# Fitting an antibody to a basic, proline-studded surface

Lysine and arginine side chains are flexible, charged and well hydrated, so covering them means compensating for the water they lose. The site on the bacterial UPF0235 protein KF871_15505 mixes these residues with exposed backbone and a small nonpolar ridge of proline and valine. An antibody Fv has to accommodate all of them at once.

Target: MDVLVKPNAKTSELSDNGDGTWTARIAAPPVDGKANEALIALVAKHFGCAKSRVTIKSGASGRRKRLVVEDGG

Starting design: VH: EVQLVESGGGLVQPGGSLRLSCAASGYTFKDDPMNWVRQAPGKGLEWMGWIDPDSGDTIYADSVKGRFTFSLDTSKSTAYLQMNSLRAEDTAVYYCARTGDYYYLDYWGQGTLVTVSS VL: DIQMTQSPSSLSASVGDRVTITCKASQNIYNVLAWYQQKPGKAPKALIYSASTLESGVPYRFSGSGSGTDFTLTISSLQPEDFATYYCQQEYSPLWTFGQGTKVEIK

Predicted structure:
């Protein structure tokens, strides 16, 4: 899944844009470790899976990230 | 290939109003917040705030809140800065600049001068 | 909001000198800091982001360091085209702030 990240939001929210892309509002500052941890947690919560099923495949640093969510979780 | 072009600057009297435009090209306009930054003659840079073209959300710096409004025309890939109740201290070069993928301002327009004088 | 204080406000240097400019944040901003160069009559240009990452096309004589509250921009060997005003900026908070600038002039 391709995700555009918006840090420093009031609340965390994941939105499906309907075209294979997603927008993630993250209630965390744009610090790579903090934002990425919050993003993984948000995606895992949305799909009802363990955090270990969610991997940032590219874009660990920056707003545009590609995530993989493993099936069977 | 990314270009930002400001326009609409000029001479205006105190208490007057002016609208600046920032025409964007060479990228997907809705993806990147548009920032406004001003610089008074001989002074430093002042961040004024941004507008998110995707959601229409805005953040204003305290110095401009209430008098200045950001808006968009997404069909023209253009951001606007409406300035009302202008004061002499609003005299500055006004830049638009986009938020890049790593959160800094990666592309800037050339700036447009606003002079507020009697 | 987060105040950014640059030192010095101005300096004079010769071509070939090593130049160091500091930027101090009023609270921890981790590494969420950029450096900009501005020449007279021109728009600012990004040099460094995330405190230490060079923007594409920026000469390697520019380097950035620091984290937390104390940050440094270094020009290892000043060139004629480097005489400009330099600004730091934090993007950590929702309200972004610039430092007041450091003018680098010919001695």

All structures and binding effects here are predictions from evaluating modelled interfaces, with nothing measured. HC and LC mark the antibody's heavy and light chains, each numbered sequentially, and residues without a chain label belong to the target.

## HC Y102N, LC V32L and LC P94T

The first variant combines Y to N at HC position 102, V to L at LC position 32 and P to T at LC position 94, and is predicted to impair binding. Originally, HC Y102 rests against S61 and G62, LC V32 against P30, and LC P94 against N8. The variant has no reliable modelled placement, and no single replacement can be blamed. The starting sequence remains the working design.

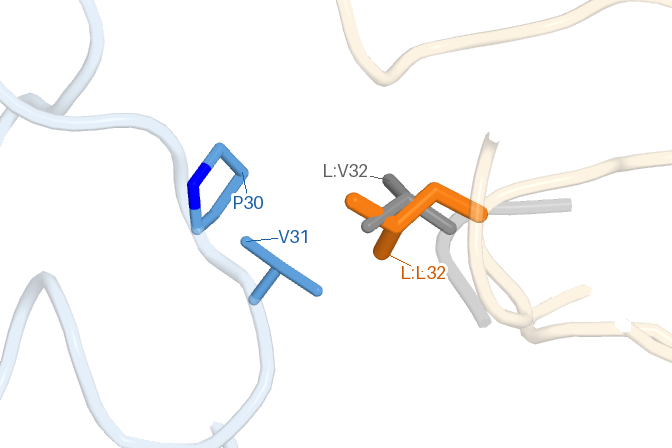
LC V32L beside target P30 and V31, with the old side chain gray, the new one orange and target residues blue. The close-ups each come from a single predicted structure, whose polar contacts are dashed; only those that persist from model to model count as bonds in the text.

## HC D52F, S55T and Y103P

Together, D to F at HC position 52, S to T at 55 and Y to P at 103 are computed to be strongly unfavorable. In the working design, HC D52 forms a salt bridge with K6, HC S55 hydrogen-bonds to R25, and HC Y103 lies against P7, P30 and R63. The new contacts are uncertain, but losing a charge pair or constraining the loop with proline could each contribute.

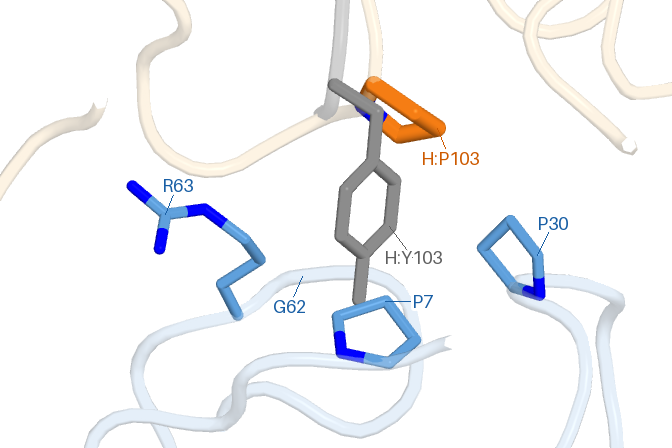
HC Y103P near target P7, P30, G62 and R63.

## LC Y92R

Replacing Y with R at LC position 92 is predicted to impair binding. The tyrosine covers P29 and V31 while its backbone hydrogen-bonds to N8. A flexible cation may be a poorer cover for this nonpolar ridge, though no dependable structure shows where it goes.

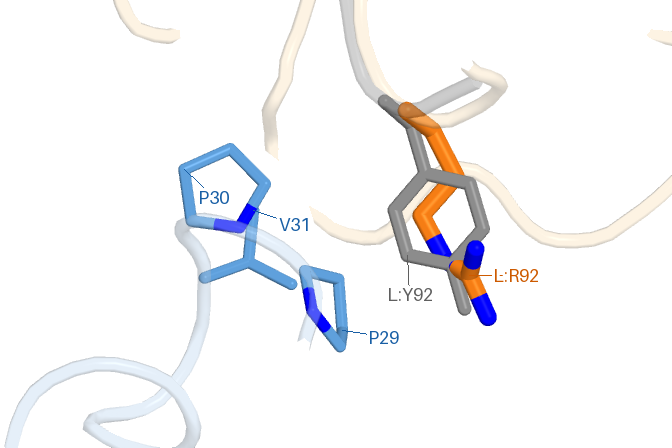
LC Y92R alongside target P29, P30 and V31.

## LC Y92G

Y to G at LC position 92 is also computed to be unfavorable. Glycine leaves no side chain to meet P29 and V31, and its flexibility might unsettle the backbone bond to N8. Again, the bound arrangement is unresolved.

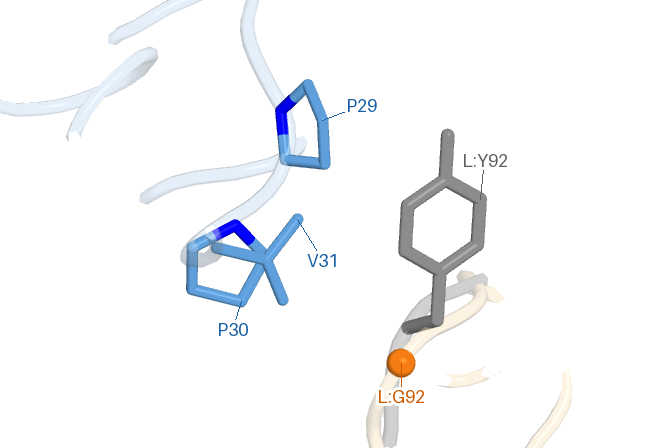
LC Y92G with target P29, P30 and V31.

## HC Y103D

Changing Y to D at HC position 103 is predicted to improve binding. The smaller aspartate still touches P7, P30 and R63. Elsewhere, the backbones of HC K30 and LC E91 gain hydrogen bonds to K6 and N8, respectively, while HC D32 loses its salt bridge with R64. Negative charge plausibly suits this basic neighborhood even without a salt bridge of its own. This becomes the working design.

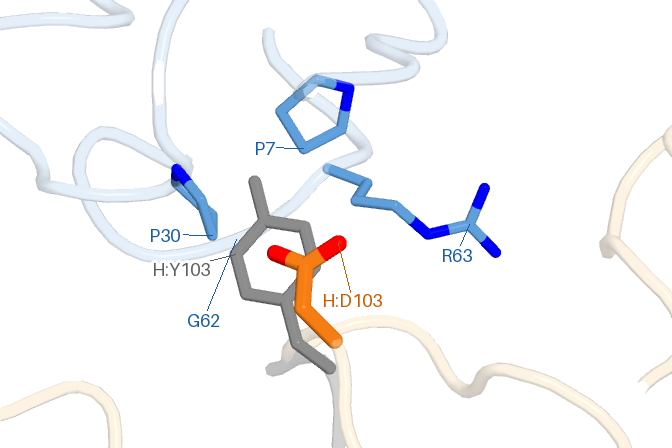
HC Y103D among target P7, P30, G62 and R63.

## HC P33R

P to R at HC position 33 is computed to be favorable and is carried forward. Proline only grazes R63, whereas arginine hydrogen-bonds to the backbone of P7. A long side chain that reaches an exposed backbone acceptor can apparently repay the cost of bringing positive charge to a basic surface.

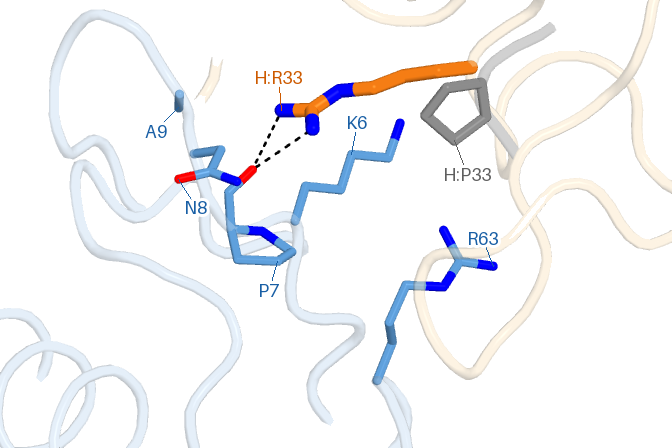
HC P33R near target K6, P7, N8, A9 and R63.

## HC Y102L

The variant with Y to L at HC position 102 is predicted to impair binding. Tyrosine spans S61 and G62, but leucine retains only S61. A flat ring probably fits better over the backbone that glycine leaves exposed, and a new hydrogen bond from the HC D31 backbone to K6 does not appear to compensate.

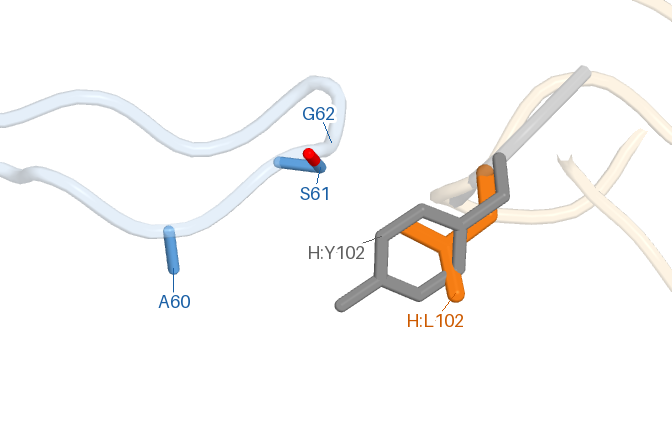
HC Y102L beside target A60, S61 and G62.

## LC Y92V

Y to V at LC position 92 is computed to be unfavorable. The backbone hydrogen bond to N8 survives, but contact with P29 and V31 disappears. Being nonpolar seems insufficient when the side chain is too short to reach the ridge.

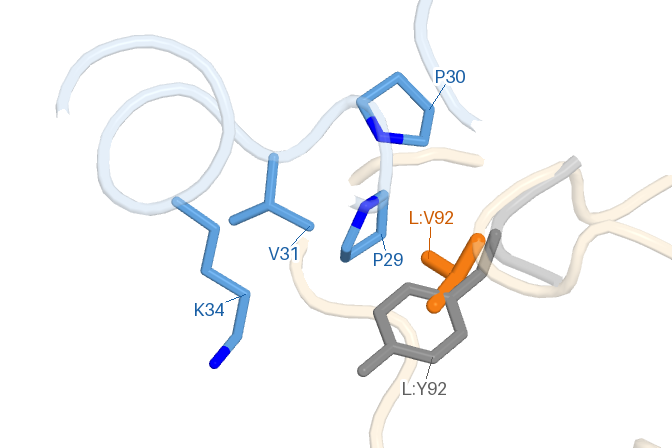
LC Y92V with target P29, P30, V31 and K34.

## LC V32T

Replacing V with T at LC position 32 is predicted to impair binding severely. Valine sits against P30, and threonine has nearly the same shape with a hydroxyl in place of a methyl. Burying that hydroxyl against proline could be costly, although the variant cannot be placed reliably enough to check.

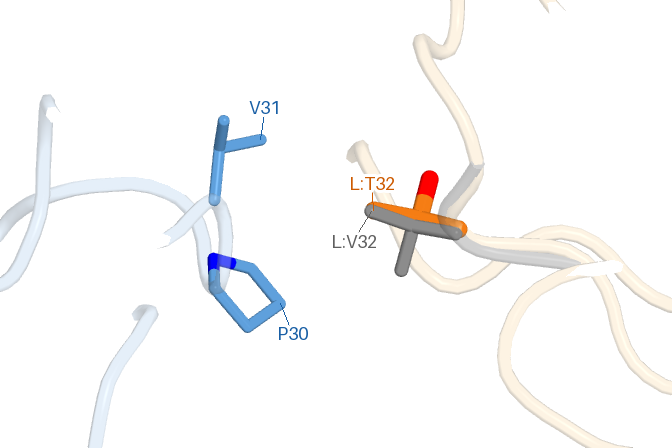
LC V32T, laid onto the earlier design's pose, beside target P30 and V31.

## HC D54E, HC G100L and LC Y92F

The combination of D to E at HC position 54, G to L at HC position 100 and Y to F at LC position 92 is computed to be highly unfavorable. Beforehand, HC D54 pairs with R25, the HC G100 backbone bonds to R63, and LC Y92 meets N8, P29 and V31. Crowding by leucine is one possibility, but simultaneous replacements and an uncertain structure leave the cause open.

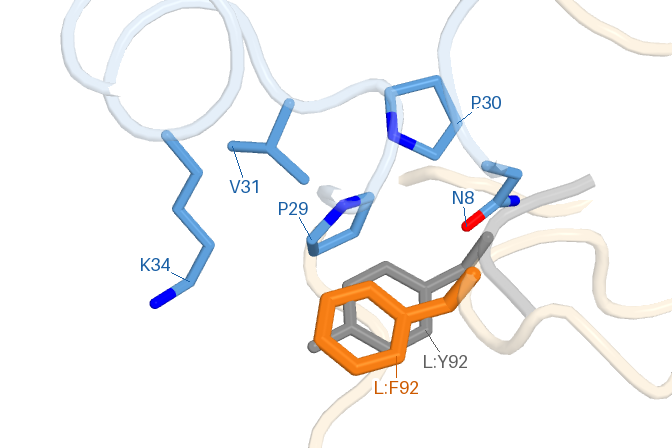
LC Y92F near target N8, P29, P30, V31 and K34.

## LC E91Y

E to Y at LC position 91 is predicted to improve binding and joins the working design. This position gives up its backbone hydrogen bond to N8, and the tyrosine only brushes N8 and P30. Meanwhile, HC D103 regains a contact with R63 that it lost when HC R33 arrived. These contacts do not clearly explain the gain.

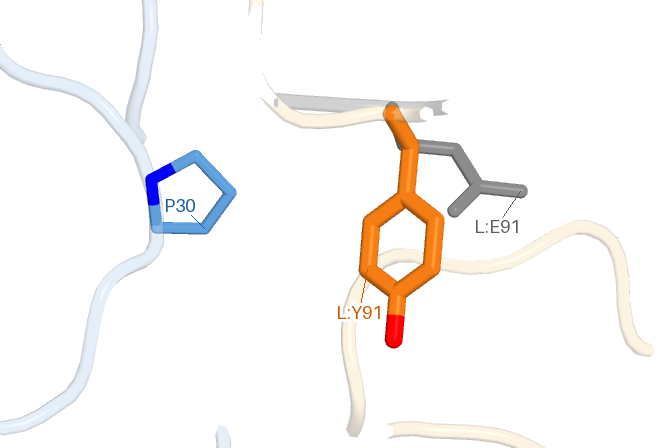
LC E91Y next to target P30.

## HC S55D, LC Y30D and LC Y92R

Combining S to D at HC position 55, Y to D at LC position 30 and Y to R at LC position 92 is computed to be favorable, and all three are kept. HC D55 turns a by now marginal contact with R25 into a salt bridge, and HC D57 gains one with K10. LC D30 retains V31 but loses K34. LC R92 keeps P29 and the backbone bond to N8 while losing V31.

There are other apparent costs: LC R92 lies near the similarly charged K34, as does HC R33 near R25. HC D103 also leaves P7, and LC S93 loses a backbone bond to N8. The new salt bridges may outweigh all this, but no replacement is isolated. Given its earlier result alone, LC R92 may simply be tolerated in this company.

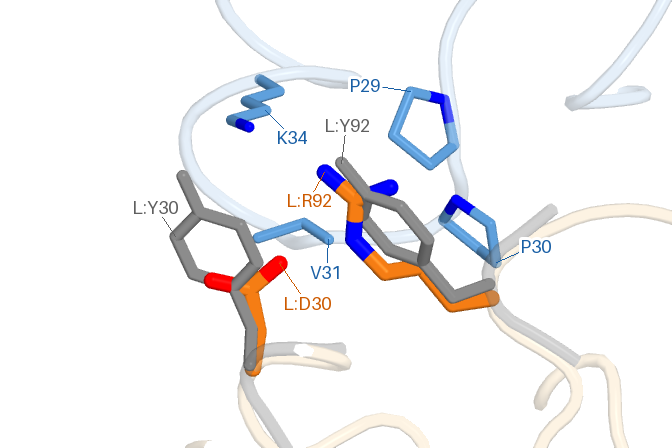
LC Y92R and LC Y30D around target P29, P30, V31 and K34.

## LC D30E

D to E at LC position 30 is predicted to leave binding essentially unchanged, so aspartate stays. Glutamate keeps the V31 contact and adds a salt bridge with K34. The attraction may be offset by the cost of dehydrating and ordering flexible side chains.

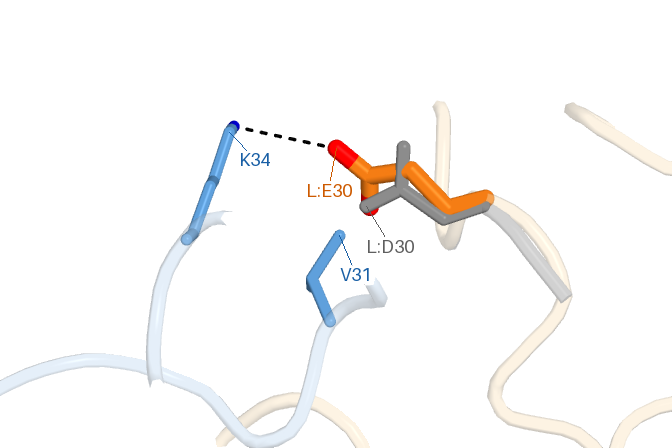
LC D30E with target V31 and K34.

## HC D52Q

Changing D to Q at HC position 52 is computed to be strongly unfavorable. Aspartate forms salt bridges with K6 and R25, whereas neutral glutamine scarcely meets either. HC D55 also fits less closely against R25. Although HC R33 no longer sits close to R25, that relief seems small beside the loss of a well-placed carboxylate.

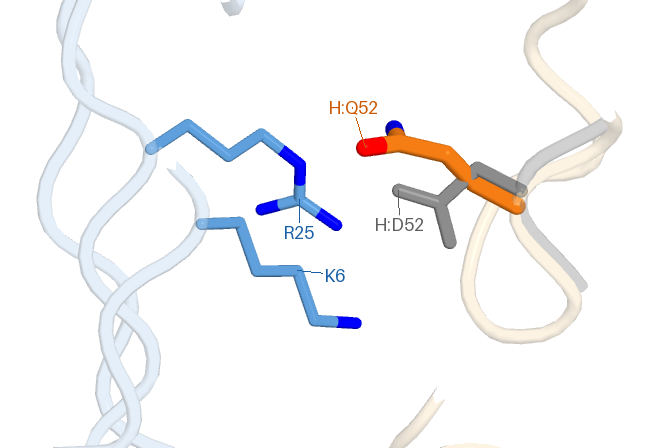
HC D52Q beside target K6 and R25.

## HC G100A

G to A at HC position 100 is predicted to impair binding greatly. The backbone hydrogen bonds to R63 from this position and HC T99 both disappear, although HC D103 recovers contact with P7. Even an added methyl probably disturbs the loop shape that holds R63.

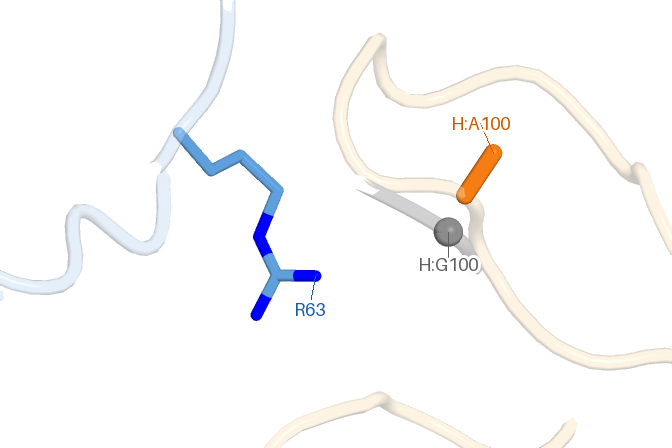
HC G100A next to target R63.

## The resulting design

The best design carries HC P33R, S55D and Y103D with LC Y30D, E91Y and Y92R. Its interface is modelled with confidence, and it is predicted to bind far better than the start.

Final design: VH: EVQLVESGGGLVQPGGSLRLSCAASGYTFKDDRMNWVRQAPGKGLEWMGWIDPDDGDTIYADSVKGRFTFSLDTSKSTAYLQMNSLRAEDTAVYYCARTGDYDYLDYWGQGTLVTVSS VL: DIQMTQSPSSLSASVGDRVTITCKASQNIDNVLAWYQQKPGKAPKALIYSASTLESGVPYRFSGSGSGTDFTLTISSLQPEDFATYYCQQYRSPLWTFGQGTKVEIK

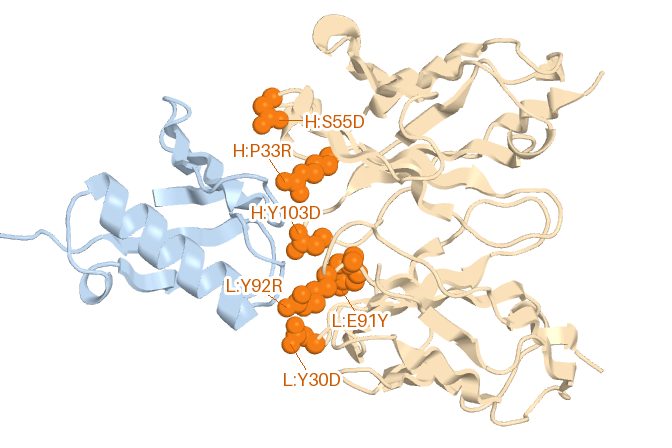
The whole final complex, with the target pale blue, the binder pale orange and side chains that differ from the start as orange spheres.

## What this target wants

The predictions favor carboxylates facing the basic residues: HC D52 at K6 and R25, HC D54 and HC D55 at R25, and HC D57 at K10. Around R63 and R64, they favor aspartates at HC positions 31, 32, 101 and 103, with glycine at HC position 100 preserving the backbone grip on R63. Arginine suits HC position 33, where it reaches the P7 backbone.

Elsewhere, they favor an aromatic ring at HC position 102 over S61 and G62, nonpolar valine at LC position 32 against P30 and, for less clear reasons, tyrosine at LC position 91. LC position 92 appears to need enough length to reach P29, with arginine accepted only in combination. The modelled liabilities to avoid are neutralizing HC D52, enlarging HC G100, making LC V32 polar and putting a small side chain at LC position 92.